The target is an F5/8 type C domain-containing protein from Brevibacillus.

Target sequence: MKKVLLTLSALAVSMAGTPAAFAESQAAVKSEAKSEANYQAQATNYSFSAGLGEPQPGPNDTFNYQFWVTSPSQINVVATQKSTKTPVIGYHIMTSTDGGKTWVSAGVDGASFTGNSTVTYAPKQTLQPGYYMFLLKNNGSRYTSVDGTISVIPLP

Starting binder sequence: MIIVMFFLYEDGGELKIRQLDLNDEEYEAMIKILDEEGVEYAMNNVKVTKEGLERIIERFEKWLEENQ

The predicted pose of the binder on its target:
Amino acid sequence: MKKVLLTLSALAVSMAGTPAAFAESQAAVKSEAKSEANYQAQATNYSFSAGLGEPQPGPNDTFNYQFWVTSPSQINVVATQKSTKTPVIGYHIMTSTDGGKTWVSAGVDGASFTGNSTVTYAPKQTLQPGYYMFLLKNNGSRYTSVDGTISVIPLP
Amino acid sequence: MIIVMFFLYEDGGELKIRQLDLNDEEYEAMIKILDEEGVEYAMNNVKVTKEGLERIIERFEKWLEENQ
């Protein structure tokens, strides 16, 4: 399991904030300010597969996905939790205002889901434009796989 | 090659994360600091106290200055 971290770092940057895609979004935002009244913006969907290690003794028990939001949006995550014991997985939204150096609570409700099941994490709070991290944390007693889709859904 | 490390800590009861993007030499230096501080890590994730993180970052920044 060598250098998987580099792949995650590149994916996190390229998925949510690729320079070309982000630059086009910023330019579109400037030119679209007066024409967006009648359109429902399209959701962006990101599929993920996470293997979350036991919380004790090691720290390999988290997964994160970083993304930019360019207009007020809601987040919806549908995920399937699987473990040989009852999983307990925390779902959190963090934000950064210093270019991804530090991450703090986004003021968005977290959730904890227990059991081998498919769950929906859909906090009520709106994500304002900014840089965000979706974070999973294994609070159970066993390795847990979590597979799902993150949907960032712009508000009308 | 860039290796991304996440330092998870609590500050005033709130979860916070410090992210470092390290090249190979910086990563090796960081691992040495973590080993000397007795801090456990798994690949790119480190759980620390706020005070431990401050100490680790101070040592790492000193290393950066000395290796410019």

All structures and binding effects described here are inferred by computation rather than observed.

## Step 1: Asn44Lys + Asn45Ala

The starting binder is the first reference. Its Asn44 grazes target Leu5, and its Asn45 brushes target Pro59, Asn60 and Thr62. This variant's engagement with the target likely fades sharply. No reliable pose emerges, and such light original contacts do not explain the loss.

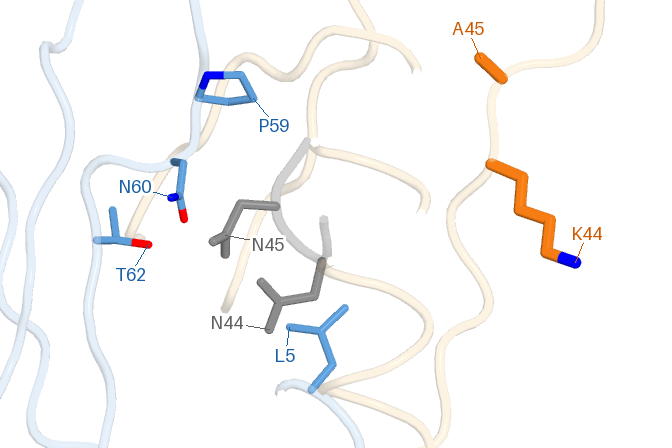
Asn44Lys + Asn45Ala near target Leu5, Pro59, Asn60 and Thr62, with old side chains gray, new ones orange and target residues blue. In every panel, a dashed line is a polar contact in that particular model; a bond that most other predictions lack is treated as absent in the text.

## Step 2: Ile2Ala + Ala42Leu

Binder Ile2 has no steady contact, while Ala42 rests against target loop residues Pro59 and Asn60. The pair pushes predicted binding downward. Leu42 keeps both partners and Ala2 gains none, leaving the cause unclear.

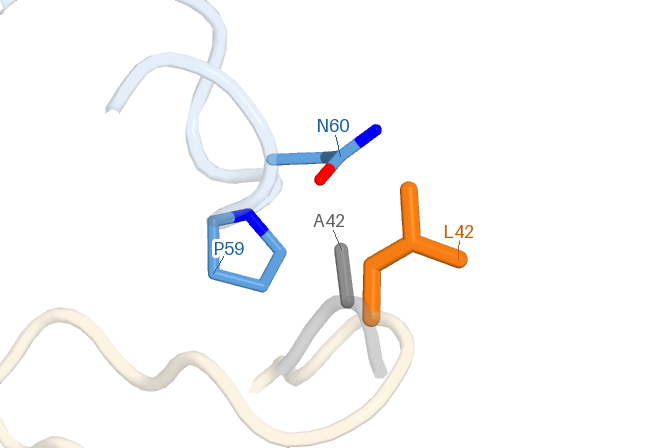
Ala42Leu beside target Pro59 and Asn60.

## Step 3: Phe6Glu + Lys16Val

Phe6, on the binder's first strand, packs against target Asn64 and Met133; Lys16, on its second, leans on target Val104. With these replacements, modelled binding weakens greatly. The complex cannot be placed confidently. A carboxylate probably suits the methionine surface poorly, although Val16 may also contribute.

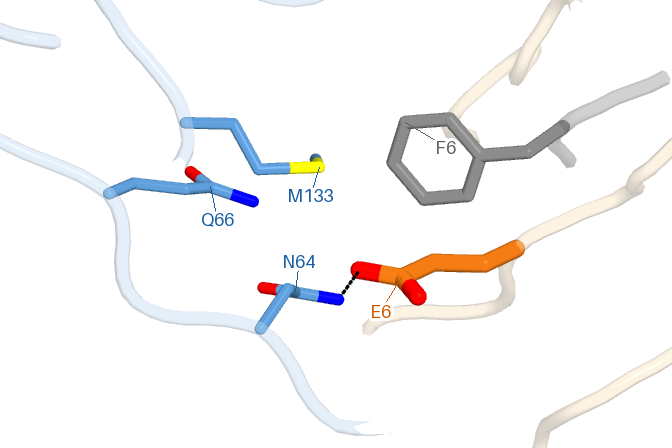
Phe6Glu with target Asn64, Gln66 and Met133.

## Step 4: Phe6Leu + Lys16Asp

The same binder residues, covering target Asn64, Met133 and Val104, are replaced differently. The variant loses much of its predicted affinity. Its pose is uncertain. Leucine is hydrophobic but lacks a flat ring, and aspartate lacks lysine's long aliphatic stem; either difference could matter.

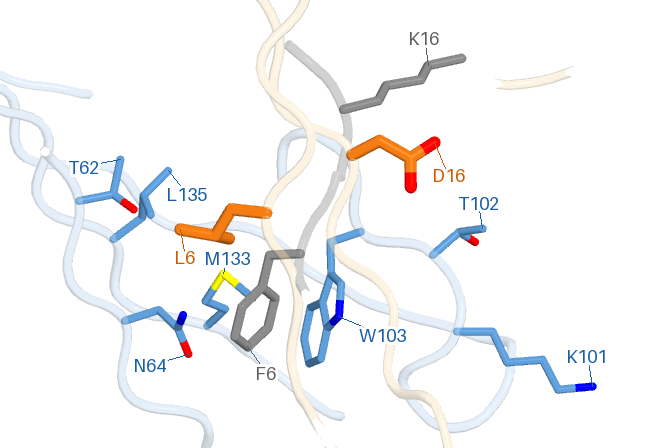
Phe6Leu + Lys16Asp near target Asn64, Trp103 and Met133.

## Step 5: Met43Ile + Asn45His

Binder Met43 contacts target Leu5, and Asn45 skims target Pro59, Asn60 and Thr62. Engagement likely fades. In a shifted pose, Ile43 meets target Thr7, while His45 packs against Pro59 and hydrogen-bonds to Asn60 and Thr62. These added contacts do not account for the decline.

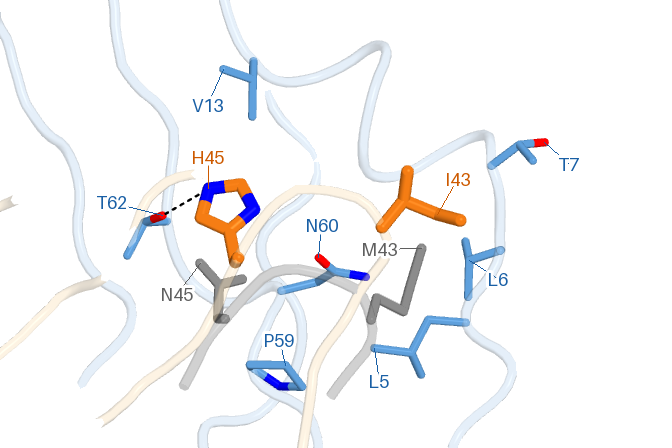
Met43Ile + Asn45His near target Leu5, Thr7, Asn60 and Thr62.

## Step 6: Leu8Phe + Val48Thr

Leu8, on the binder's first strand, only just reaches target Thr62, and Val48 has no stable partner. Together the replacements push predicted binding sharply upward, and the variant becomes the reference.

Phe8 lies against target Thr62 and Leu135, while Thr48 makes no steady contact. As the pose shifts, binder Leu15 and Ile17 gain target Met94, and Asn45 hydrogen-bonds to target Asn60. Binder Ile17, Ala42 and Lys47 lose target Leu135, Asn60 and Pro59, respectively. The larger ring plausibly covers strand surface beyond leucine's reach, though its effect is not isolated.

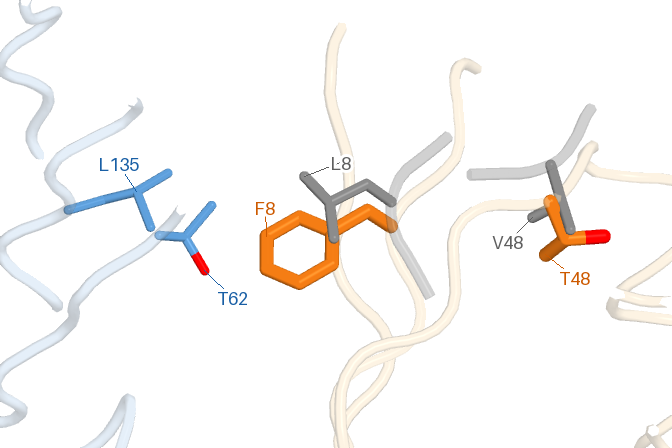
Leu8Phe + Val48Thr with target Thr62 and Leu135.

## Step 7: Lys16Gln + Arg18Lys

Binder Lys16 rests on target Val104, and Arg18 grazes target Lys101 and Thr102. With this pair, computed binding weakens markedly. Gln16 only brushes target Trp103 and Val104, Lys18 remains peripheral, and the pose moves, separating binder Phe6 from target Asn64. Lysine's stem may help seat the strand.

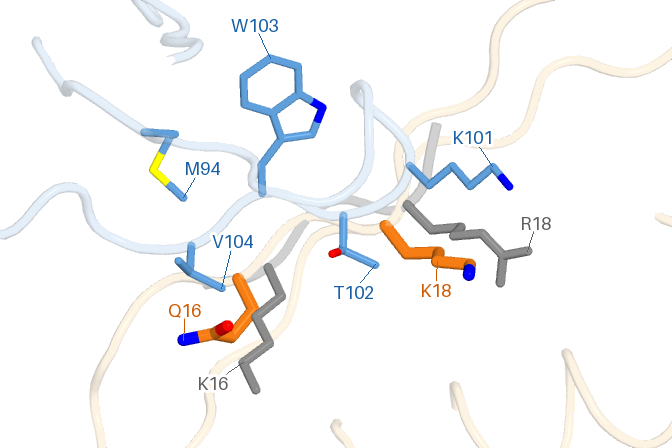
Lys16Gln + Arg18Lys along target Lys101, Thr102, Trp103 and Val104.

## Step 8: Leu15Phe + Gln19His

Binder Leu15 contacts target Met94. Gln19 hydrogen-bonds to target Gln66 and Trp103 and pairs its backbone with target Lys101. The variant is predicted to lose considerable affinity. No dependable pose remains. Histidine may not reproduce the reach of glutamine's amide, or Phe15 may crowd Met94.

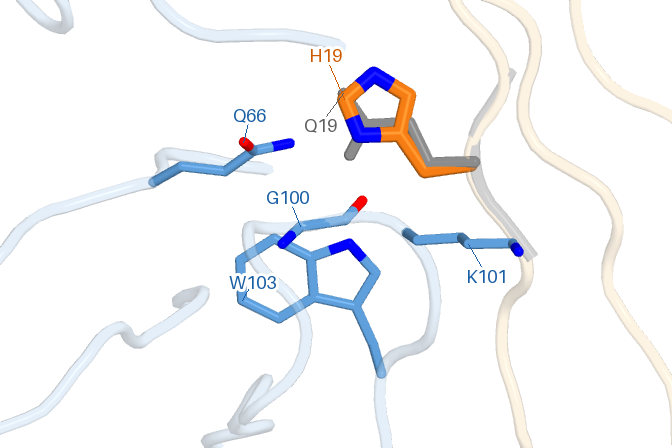
Gln19His among target Gln66, Gly100, Lys101 and Trp103.

## Step 9: Phe6Trp + Ala42Lys

Binder Phe6 covers target Asn64 and Met133, and Ala42 now sits against target Gly58. Engagement with the target likely falls steeply. The pose is unresolved. Both side chains grow, so crowding at either site is plausible.

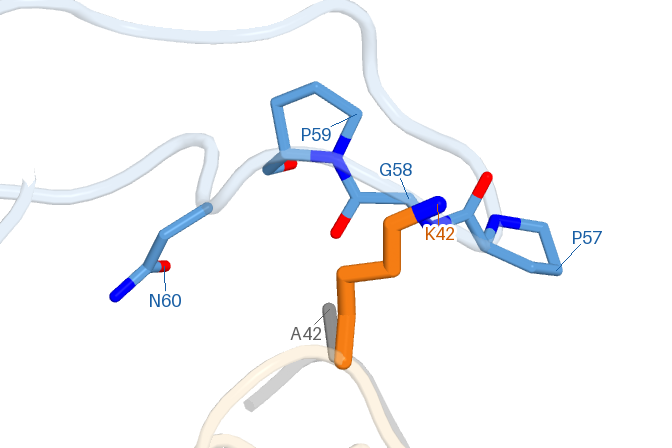
Ala42Lys beside target Pro57, Gly58, Pro59 and Asn60.

## Step 10: Phe8Tyr + Met43Phe

Binder Phe8 packs against target Thr62 and Leu135, while Met43 no longer has a steady partner. These replacements push modelled binding upward, giving a new reference. Tyr8 preserves the packing and adds a hydrogen bond to Thr62; Phe43 has no lasting contact. Tyrosine's hydroxyl, suited to a partly polar surface, is the likelier contributor.

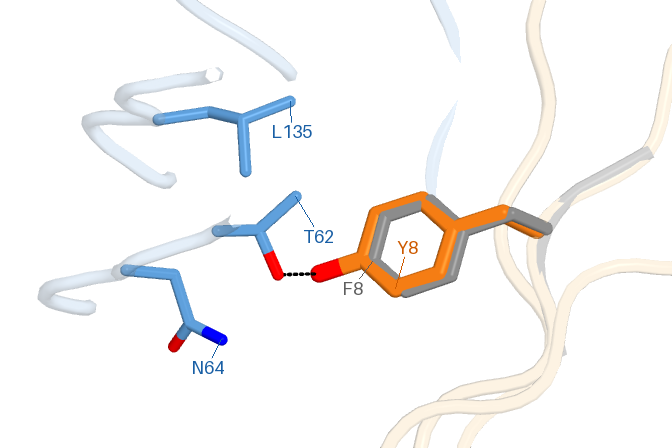
Phe8Tyr with target Thr62, Asn64 and Leu135.

## Step 11: Phe43Pro + Asn45Asp

Binder Phe43 lacks a steady contact, and Asn45, on the third strand, hydrogen-bonds to target Asn60. With both replaced, predicted binding improves, and this variant is carried forward as the reference.

The pose shifts, with Pro43 skimming target Gly58, Pro59 and Asn60. Asp45 hydrogen-bonds through its backbone to target Gln56 and Asn60, and also bonds to the Thr62 side chain and the backbone of Asp61 and Thr62. Binder Asn44 gains backbone and side-chain hydrogen bonds to Asn60. This network apparently outweighs repulsion between Asp45 and target Asp61, and proline may help by stiffening the binder's loop.

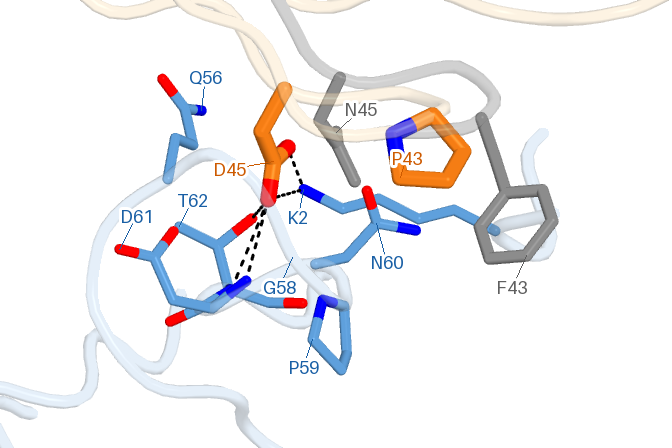
Phe43Pro + Asn45Asp against target Gln56, Asn60, Asp61 and Thr62.

## Step 12: Asp21Ala + Glu40Leu

Binder Asp21 has no steady partner, and Glu40 lightly touches target Gln56 and Pro57. The variant loses substantial computed affinity. Ala21 gains nothing, and Leu40 packs against Pro57, but in the altered pose binder Tyr8 loses target Leu135 and Asn44 loses its hydrogen bonds to target Asn60. A peripheral contact seems to come at the expense of central ones.

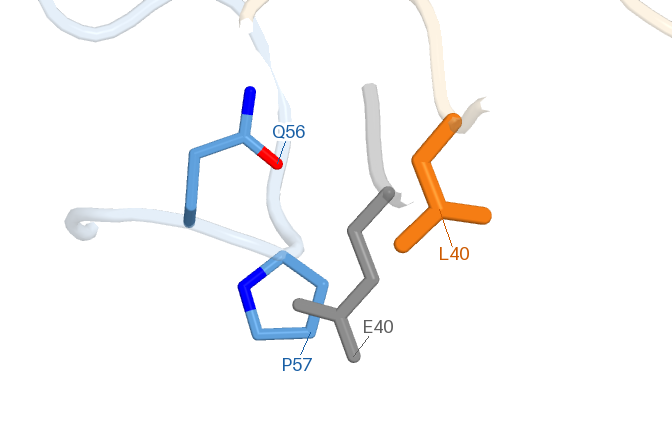
Glu40Leu beside target Gln56 and Pro57.

## Step 13: Asn44Phe + Asp45Pro

Binder Asn44 bonds to target Asn60, and Asp45 to target Gln56, Asn60, Asp61 and Thr62. This variant's engagement likely fades severely. Both new residues merely graze the target. The binder shifts, its Pro43 settling on target Gly58 while Leu15 and Ala42 lose target Met94 and Asn60. Neither new side chain is polar, and proline lacks a backbone NH, which probably dismantles the network.

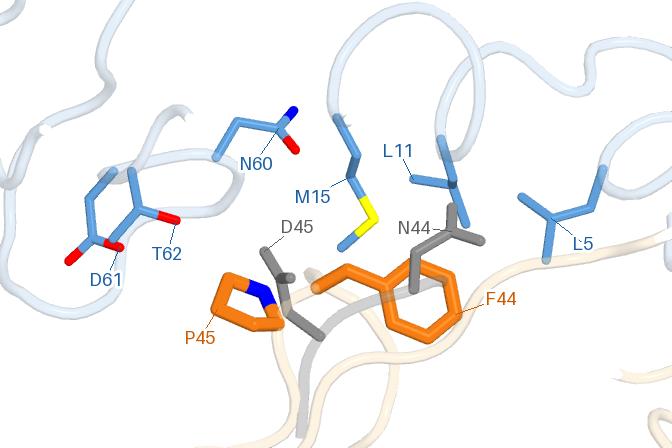
Asn44Phe + Asp45Pro near target Asn60, Asp61 and Thr62.

## Step 14: Gln19Asp + Asn44Ile

Binder Gln19 hydrogen-bonds to target Gln66, Lys101 and Trp103, and Asn44 to target Asn60. The pair pushes expected binding far downward. No trustworthy pose results. Aspartate is shorter than glutamine and isoleucine's side chain cannot hydrogen-bond, so both anchors may suffer.

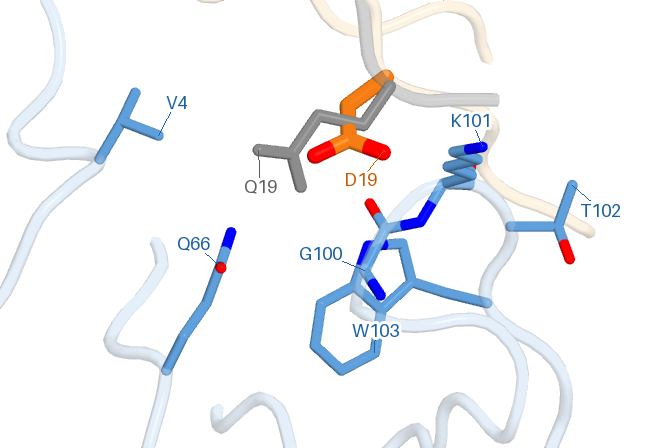
Gln19Asp among target Gln66, Lys101 and Trp103.

## Step 15: Ile17Val + Arg18Ile

Binder Ile17 packs against target Met94, Trp103 and Met133 and pairs its backbone with Trp103; Arg18 brushes target Lys101 and Thr102. With these replacements, modelled binding weakens. The pose shifts, and Val17 keeps its Trp103 contacts but loses both methionines, while Ile18 stays marginal. Valine, one carbon smaller, probably underfills this hydrophobic patch.

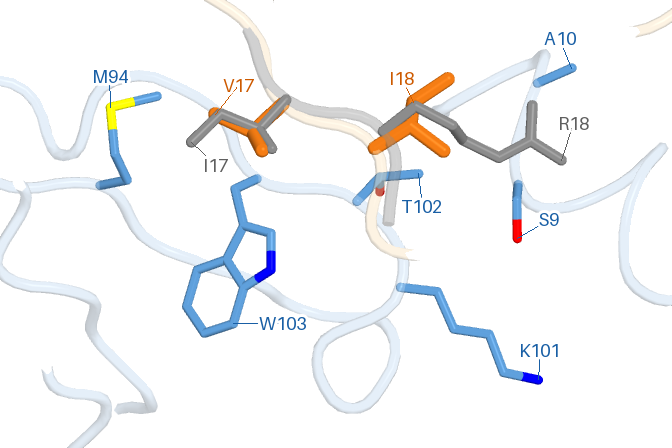
Ile17Val + Arg18Ile near target Met94, Lys101, Thr102 and Trp103.

## Step 16: Ile17Gln + Asn44His

Binder Ile17 occupies the patch of target Met94, Trp103 and Met133, and Asn44 holds target Asn60. The variant's predicted affinity drops heavily. Its placement is unreliable. A polar amide likely suits that patch poorly, and histidine may not match asparagine's bonding geometry.

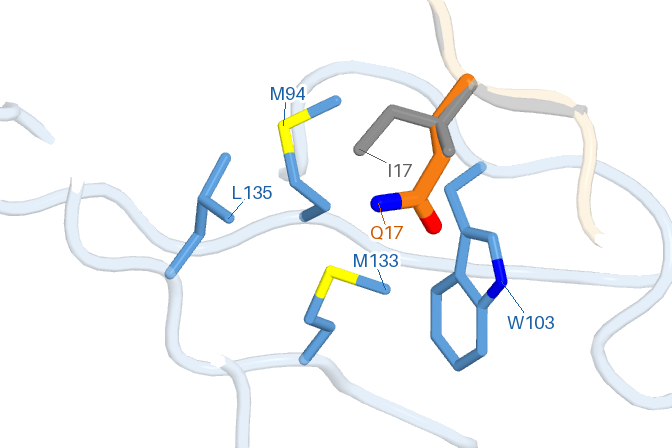
Ile17Gln among target Met94, Trp103, Met133 and Leu135.

## Step 17: Asn44Thr + Val46Ala

Binder Asn44 hydrogen-bonds to target Asn60, and Val46 grazes target Gln56. Engagement likely fades. Neither new residue keeps a steady contact, and the pose shifts, costing binder Asp45 its bonds to target Gln56 and Asp61 and its packing on Thr62. Asn44 may therefore help position its neighbour.

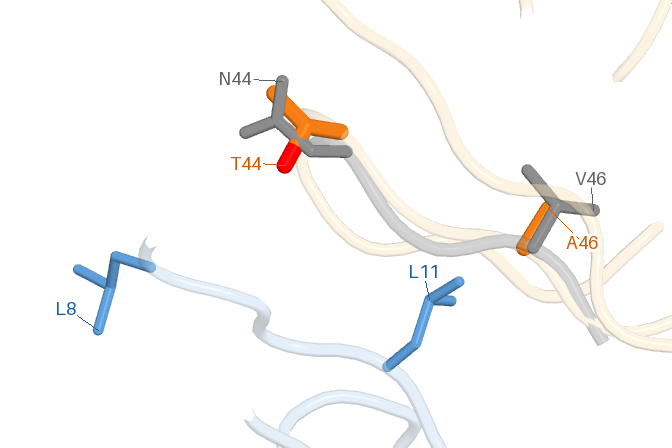
Asn44Thr + Val46Ala with target Leu8 and Leu11.

## What the target wants from a binder

The best design is that of step 11, carrying Leu8Tyr + Met43Pro + Asn45Asp + Val48Thr relative to the start. Its interface is confidently modelled and its predicted binding is far better.

Final binder sequence: MIIVMFFYYEDGGELKIRQLDLNDEEYEAMIKILDEEGVEYAPNDVKTTKEGLERIIERFEKWLEENQ

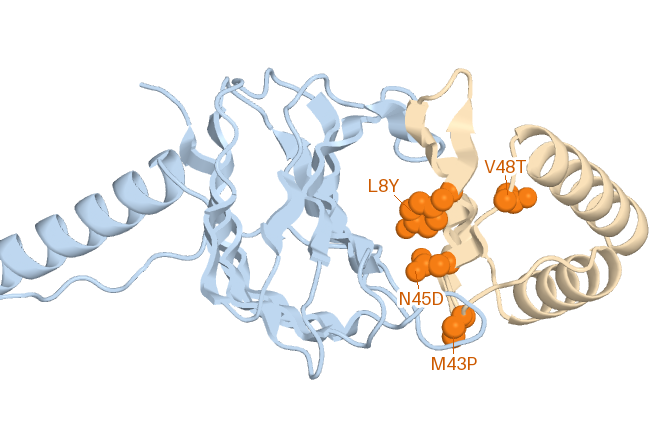
The final complex, with the target pale blue, the binder pale orange and side chains differing from the start as orange spheres.

Although paired replacements leave individual contributions uncertain, the predictions favor hydrophobic cover on the target's strands. Binder Phe6 lies over target Asn64 and Met133, Tyr8 over Thr62 and Leu135, Leu15 over Met94, and Ile17 over Met94, Trp103 and Met133. Long side chains complete this face, with binder Lys16 on target Val104 and Gln19 bonding to target Gln66 and Trp103.

At the target loop around Asn60, the predictions favor compact hydrogen-bonding residues, binder Asn44 and Asp45, preceded by a small Ala42 and by Pro43. Binder Lys47 adds a salt bridge to target Asp61. They disfavor replacing Phe6, Lys16 or Gln19, putting smaller or polar residues at 17, enlarging 42, and disturbing the hydrogen bonds at 44 and 45.